# Mutating a minibinder against the copper chaperone CopZ

Target, CopZ: MGQEIINVEGMSCDHCKNAVESALAKLNGVSAAEVDLEKGQVRVDYNEEKVQLSDMKDAIEDQGYDVK

Starting binder: SRLRRVLRPLFRLAREETARLYRRYSSRKTRKLLIPFREYMLREAEREARRAGFSEAEVEEAAGLVFAVIQESIARNRERRRRLR

Predicted structure:
């Protein structure tokens, strides 16, 4: 079980927060995703055996946000 | 619905501008340009719904509808680019 904080540019509203959290939650192996709009960060709890950091970053970028 | 009819020009703009950005710029540049565009479109959706006399609940719904169109357009254009690359 792993935890990661991913820096994300472009999350400016509650719709953005919901889109990113929903996209990450759909990944097999992600147990929790929580966006902090003020910090521009998302904290992800995940199963390292089922999902990789690159998959999570891709999911965020697929929503039209920029991962740092 | 009457709300959707009011928002139709914004739906069209959301689709057209998103596609244009993906055609003209790299993926990274497009993501950076989508940030202010998305924010502008949500604000415009709320303004148009208020001007048309919709309730505050419907104004919130309007923002959500335009946001959904933008996100679907992003997904469509990212998939198209991925297949071409």
């Amino acid at each position: 079980m792993g935890q990661e904080i991913i820096n994300v540019e472009g999350m400016s509203c509650d719709h953005c927060k919901n889109a990113v959290e929903s996209a990450l939650a759909k990944l097999n192996g992600v147990s929790a995703a929580e966006v902090d709009l003020e910090k521009g960060q998302v904290r992800v709890d995940y199963n390292e055996e089922k999902v990789q950091l690159s998959d999570m970053k891709d999911a965020i970028e697929d929503q039209g946000y920029d991962v740092k | 619905s009457r709300l959707r009819r009011v928002l139709r020009p914004l739906f069209r703009l959301a689709r057209e501008e998103t596609a244009r950005l993906y055609r003209r710029y790299s993926s990274r540049k497009t993501r950076k340009l989508l940030i202010p565009f998305r924010e502008y479109m949500l604000r415009e959706a709320e303004r148009e719904a208020r001007r048309a006399g919709f309730s505050e609940a419907e104004v919130e719904e309007a923002a959500g509808l335009v946001f959904a169109v933008i996100q679907e357009s992003i997904a469509r254009n990212r998939e198209r680019r991925r297949r071409l690359r």

Every structure and outcome here reflects a computer prediction of the interface, and none is a laboratory measurement.

## 1. R31→N + I35→T + R38→G

Problem: With the starting binder as parent, what does R31→N + I35→T + R38→G in helix 2 do?

Solution: The candidate is predicted to bind worse, so the parent stays. Binder R31 formed salt bridges with target E61 and D66, I35 rested against target E9 and G10, and R38 lay against target Y65 while hydrogen-bonding to the target's G64 backbone. The smaller, uncharged replacements yield no reliable placement, and their effects cannot be separated.

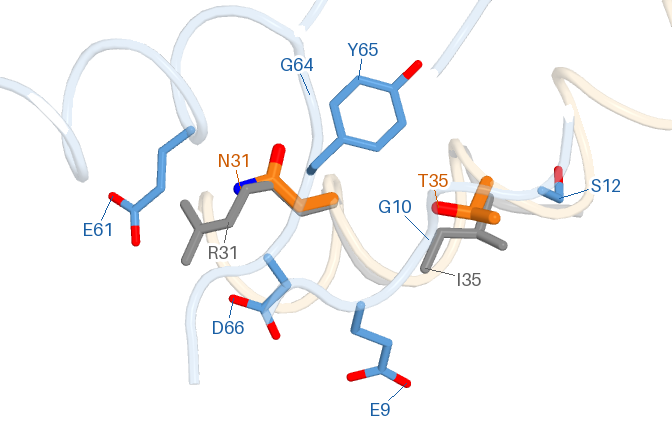
R31→N + I35→T overlaid on the parent's pose near target E9, G10, E61 and D66, with old side chains gray, new ones orange and target residues blue. Here and below, any dashes link polar atoms that lie close in one sampled model; the text counts only contacts that most of the models share.

## 2. I35→V + A63→K + F67→H

Problem: How does I35→V + A63→K + F67→H, spanning helices 2 and 3, fare?

Solution: It outperforms the parent in silico and replaces it. Binder V35 still meets target E9 and G10, and position 63 still grazes target H15. Binder F67 lay against target H15, C16 and A19; H67 keeps the first contact, and its polar ring hydrogen-bonds to target Y65.

New hydrogen bonds also join binder R38 to the target's Q63 backbone, and the binder's E60 and G64 backbones to target H15. These may outweigh the lost contacts of binder R31 with target G64 and D66, and of K32 with target E9, though no mutation is tested alone here.

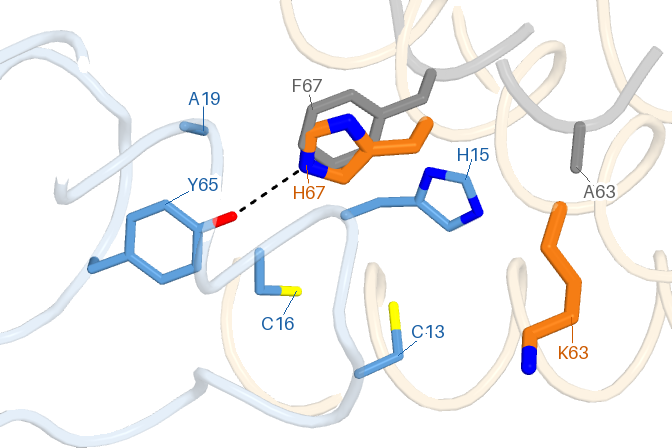
F67→H + A63→K beside target C13, H15, C16, A19 and Y65.

## 3. R38→Y

Problem: What follows from R38→Y in helix 2?

Solution: A far weaker binder is expected, and the parent stays. Arginine hydrogen-bonded to the backbone of target Q63 and G64 and leaned on target Y65. With tyrosine, no dependable pose emerges. A rigid ring probably cannot reproduce the way arginine's flexible chain presents hydrogen-bond donors to that backbone.

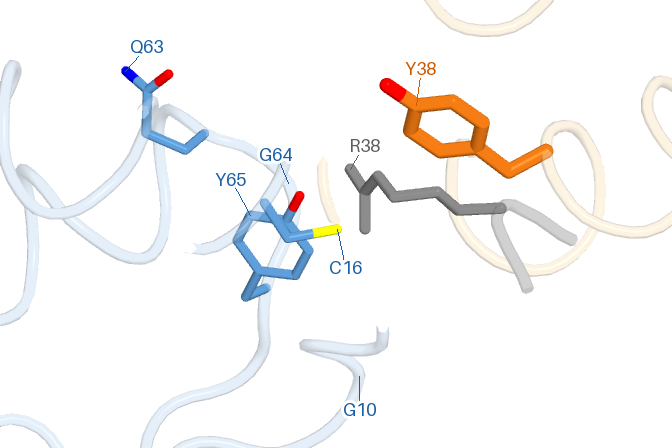
R38→Y near target Q63, G64 and Y65.

## 4. R38→T + H67→L + R78→N

Problem: How does R38→T + H67→L + R78→N, across helices 2 and 3, compare?

Solution: It is far inferior by the score and is dropped. Its placement is uncertain. Threonine lacks the reach of binder R38, leucine cannot hydrogen-bond to target Y65, and asparagine cannot replace binder R78's salt bridge with target D62. Any of these could contribute.

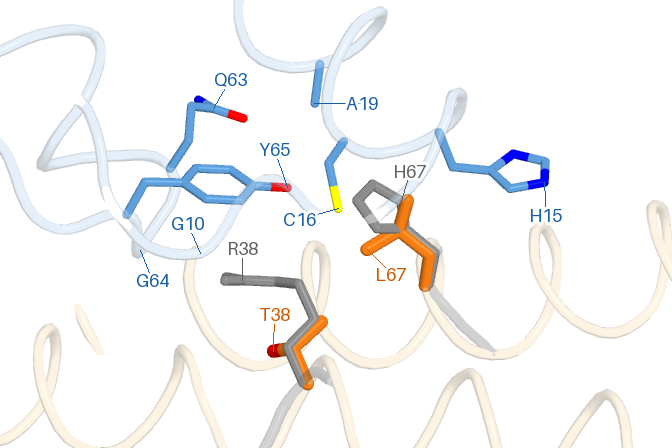
R38→T + H67→L on the parent's pose, near target H15, Q63, G64 and Y65.

## 5. K63→R

Problem: What is the effect of K63→R in helix 3?

Solution: The candidate underperforms in silico, so lysine stays. Lysine brushed target H15, while arginine brushes both target C13 and H15 and carries the same charge. Such faint contacts do not explain the decline.

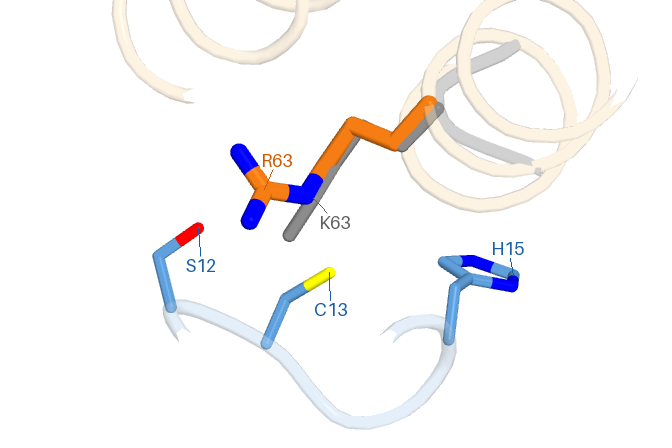
K63→R beside target S12, C13 and H15.

## 6. R31→L + K32→S + R78→Y

Problem: What happens with R31→L + K32→S + R78→Y in helices 2 and 3?

Solution: The mutations are predicted to destabilize the complex greatly and are discarded. Binder R31, K32 and R78 formed salt bridges with target E61, D66 and D62, respectively. The neutral replacements leave no trustworthy pose, suggesting that this acidic surface favors positive partners.

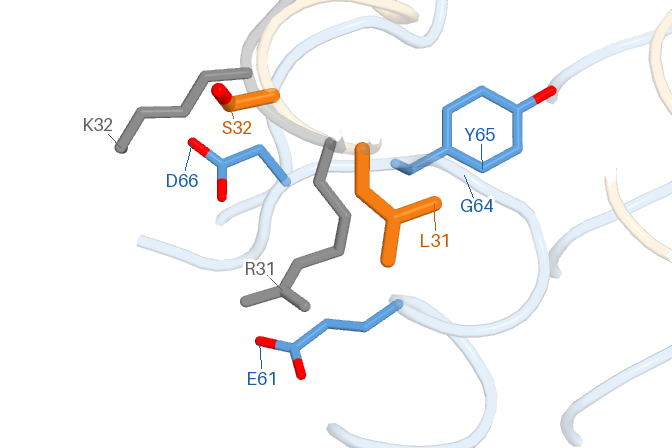
R31→L + K32→S on the parent's pose, near target E61 and D66.

## 7. R38→L + K63→S + Q71→Y

Problem: Where does R38→L + K63→S + Q71→Y, in helices 2 and 3, leave the design?

Solution: Predicted binding is far worse, and the parent stands. Binder R38 hydrogen-bonded to the target backbone, Q71 bonded to both backbone and side chain of target Q63, and K63 only skimmed target H15. The candidate cannot be placed reliably. Losing those hydrogen bonds is a plausible cause, since leucine's side chain offers none and tyrosine is shaped unlike glutamine.

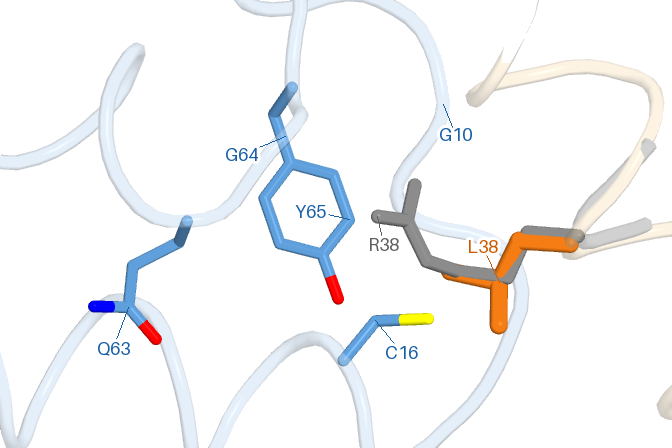
R38→L on the parent's pose, near target Q63, G64 and Y65.

## 8. N77→G

Problem: How does N77→G in helix 3 fare?

Solution: This candidate is superior by the score and becomes the parent. Neither residue touches the target consistently, and glycine usually makes helices less stable, so the gain is unexplained.

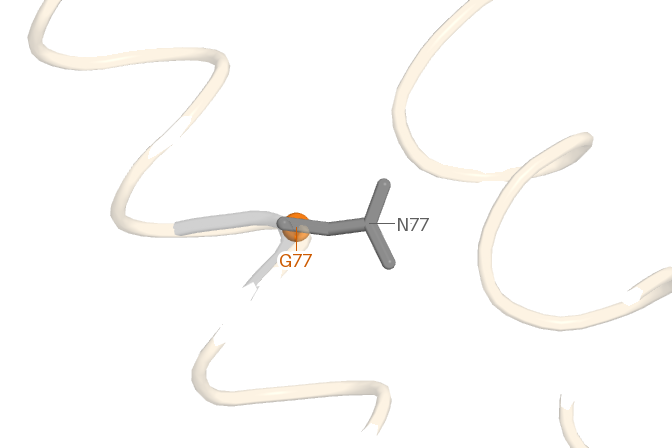
N77→G, with no target residue near enough to draw.

## 9. R38→M + G64→L + Q71→F

Problem: What does R38→M + G64→L + Q71→F do in the binder's helices 2 and 3?

Solution: It underperforms by a wide margin in silico and is rejected. Binder R38 and Q71 hydrogen-bonded to target Q63, and the binder's G64 backbone to target H15. The hydrophobic replacements give no clear docking arrangement. Missing polar groups, added bulk at binder position 64, or both may be responsible.

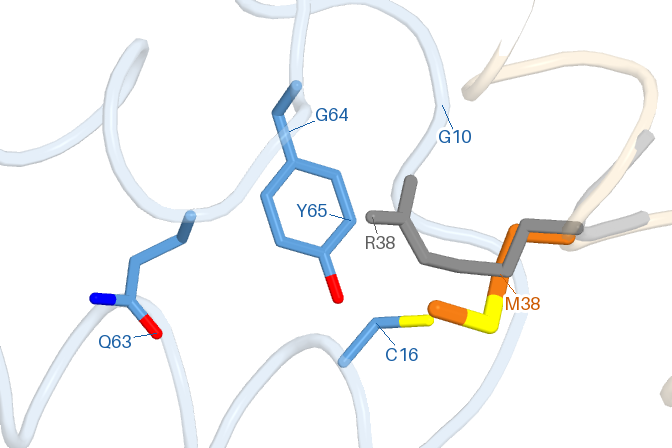
R38→M on the parent's pose, near target Q63, G64 and Y65.

## 10. R8→E

Problem: What comes of the charge reversal R8→E in helix 1?

Solution: It is predicted to stabilize the complex and is carried forward. Binder position 8 has no lasting target contact before or after, although binder R31 regains its salt bridge with target D66. Any link is presumably indirect.

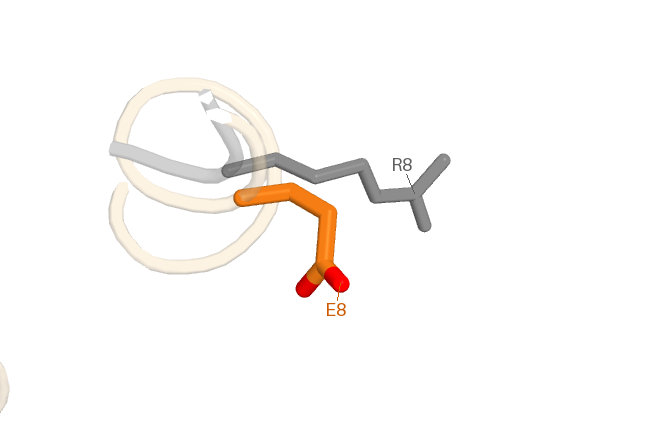
R8→E, with no target residue within drawing range.

## 11. S27→D + E39→A + M41→I

Problem: How does S27→D + E39→A + M41→I in helix 2 compare?

Solution: Predicted binding is about the same, so the parent stays. Binder positions 27 and 41 make no steady target contact, and position 39 grazes target S12 as either residue. Binder L42 gains contact with target C13, without evident net benefit.

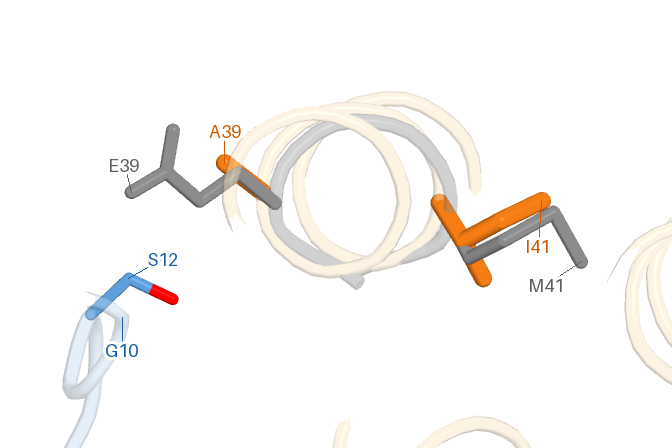
E39→A + M41→I with target G10 and S12.

## 12. E48→R

Problem: What is the effect of E48→R in helix 2?

Solution: The candidate is roughly level by the score and is not adopted. Neither side chain steadily engages the target, which fits the indifference to charge here.

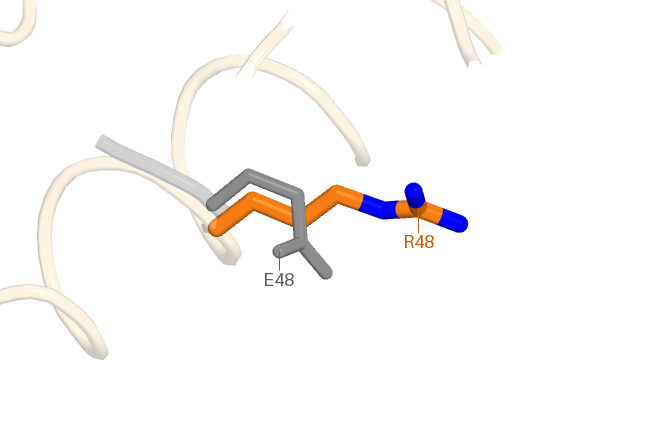
E48→R, with no target residue close enough to show.

## 13. E39→A + E48→R + S73→T

Problem: What happens with E39→A + E48→R + S73→T, across helices 2 and 3?

Solution: A stronger binder is expected, and it becomes the parent. Binder position 39 still grazes target S12, while 48 and 73 still lack stable target contacts. Binder L34 now rests against target G64, perhaps through a small shift in fit. The first two mutations appeared in candidates that changed little, but S73→T is never tested alone, so credit goes to the combination.

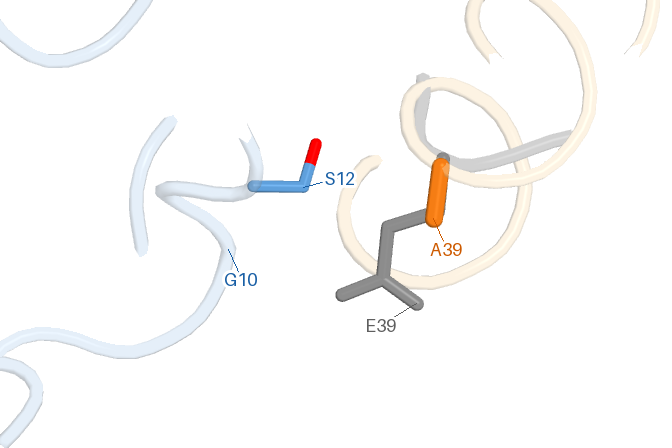
E39→A near target G10 and S12.

## 14. G64→E

Problem: How does G64→E in the binder's helix 3 fare?

Solution: It is predicted to bind far worse, so glycine stays. Glycine's backbone hydrogen-bonded to target H15; glutamate merely lies against that residue. Binder H67 also loses a contact it makes with target C16 in the parent. Having no side chain probably lets the helix approach closely enough for the hydrogen bond.

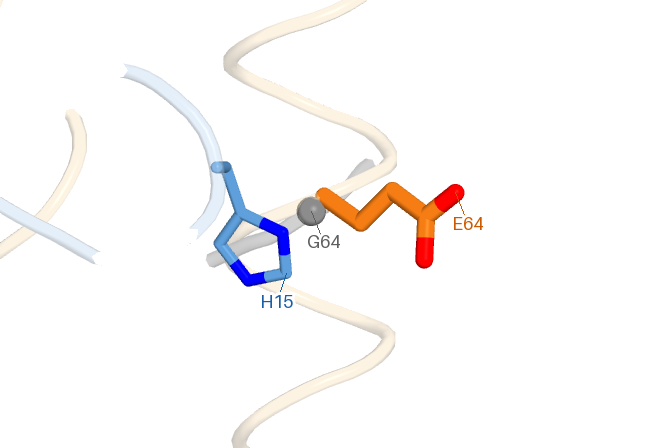
Binder G64→E beside target H15.

## 15. H67→F

Problem: What does H67→F, restoring the starting residue in helix 3, do?

Solution: The candidate is far inferior by the score, and histidine stays. Phenylalanine keeps contact with target H15 and C16 and adds A19, but cannot hydrogen-bond to target Y65. Also lost are binder L34's contact with target G64, R38's bond to the target's Q63 backbone, and the E60 backbone's bond to target H15. Histidine's polar ring thus seems to help align the wider interface, and plausibly contributed to candidate 2.

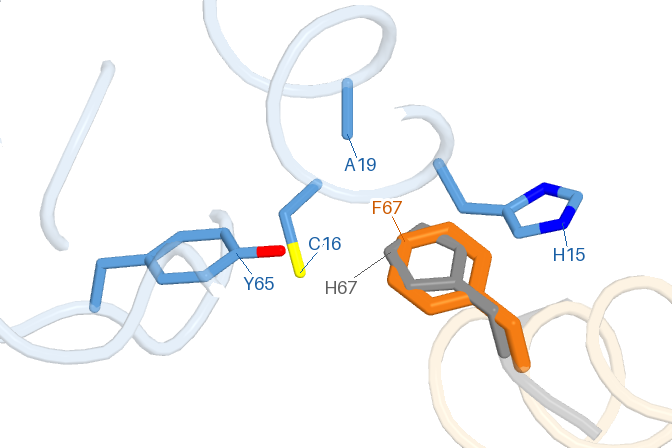
H67→F among target H15, C16, A19 and Y65.

## 16. V35→K + R38→I + R78→N

Problem: How does V35→K + R38→I + R78→N, in helices 2 and 3, compare?

Solution: It is expected to be a much weaker binder, so the parent stays. No convincing pose is found. A long, charged lysine replaces the compact valine beside target E9 and G10, isoleucine cannot supply arginine's bonds to the target backbone, and asparagine gives up the salt bridge with target D62. Their separate shares are unknown.

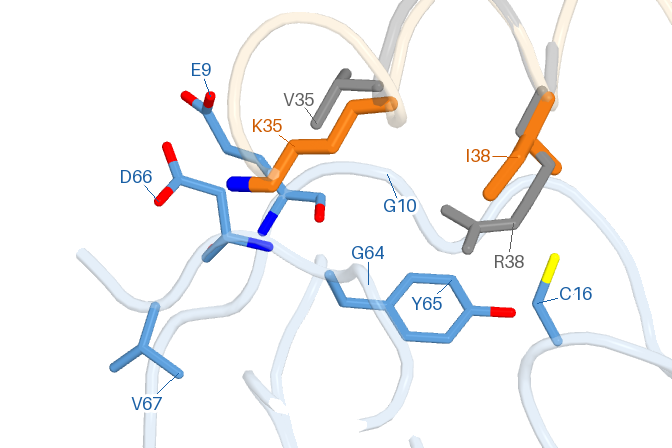
R38→I + V35→K on the parent's pose, near target E9, G10, G64 and Y65.

## What CopZ wants from a binder

The best design is candidate 13: SRLRRVLEPLFRLAREETARLYRRYSSRKTRKLLVPFRAYMLREAERRARRAGFSEAEVEEAKGLVHAVIQETIARGRERRRRLR

It carries R8→E + I35→V + E39→A + E48→R + A63→K + F67→H + S73→T + N77→G. It is predicted to bind far better than the start, with a confidently modelled interface.

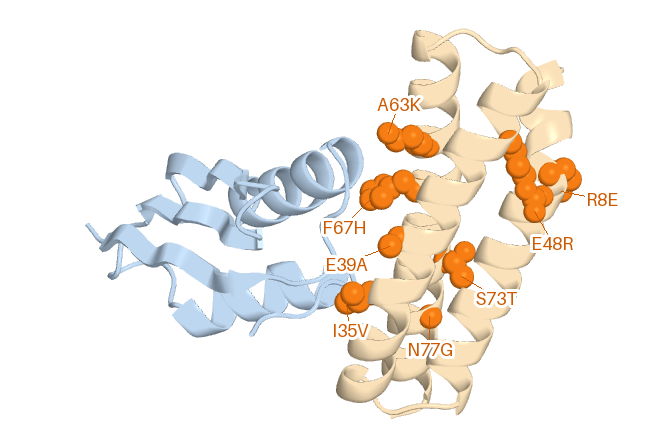
The final complex, with the target pale blue, the binder pale orange and side chains that differ from the start as orange spheres.

The predictions favor well-placed hydrogen bonds, with the clearest evidence coming from single mutations. Arginine at binder position 38 reaches the backbone of target Q63 and G64, histidine at 67 bonds to target Y65, and glycine at 64 appears to leave room for target H15.

They also favor positive side chains at binder positions 31, 32 and 78, facing target E61, D66 and D62, and glutamine at 71, facing target Q63. These are changed only in combinations, so their individual importance is less certain. Nonpolar binder residues complete the modelled interface: L34 against target G64, V35 against target E9 and G10, and I74 against target Q63. Mutations outside the interface can help too, for unclear reasons.

On the binder, the predictions argue against replacing R38, neutralizing the basic residues together, putting arginine at 63, adding bulk at 64, or trading the hydrogen bond of H67 for more hydrophobic contact.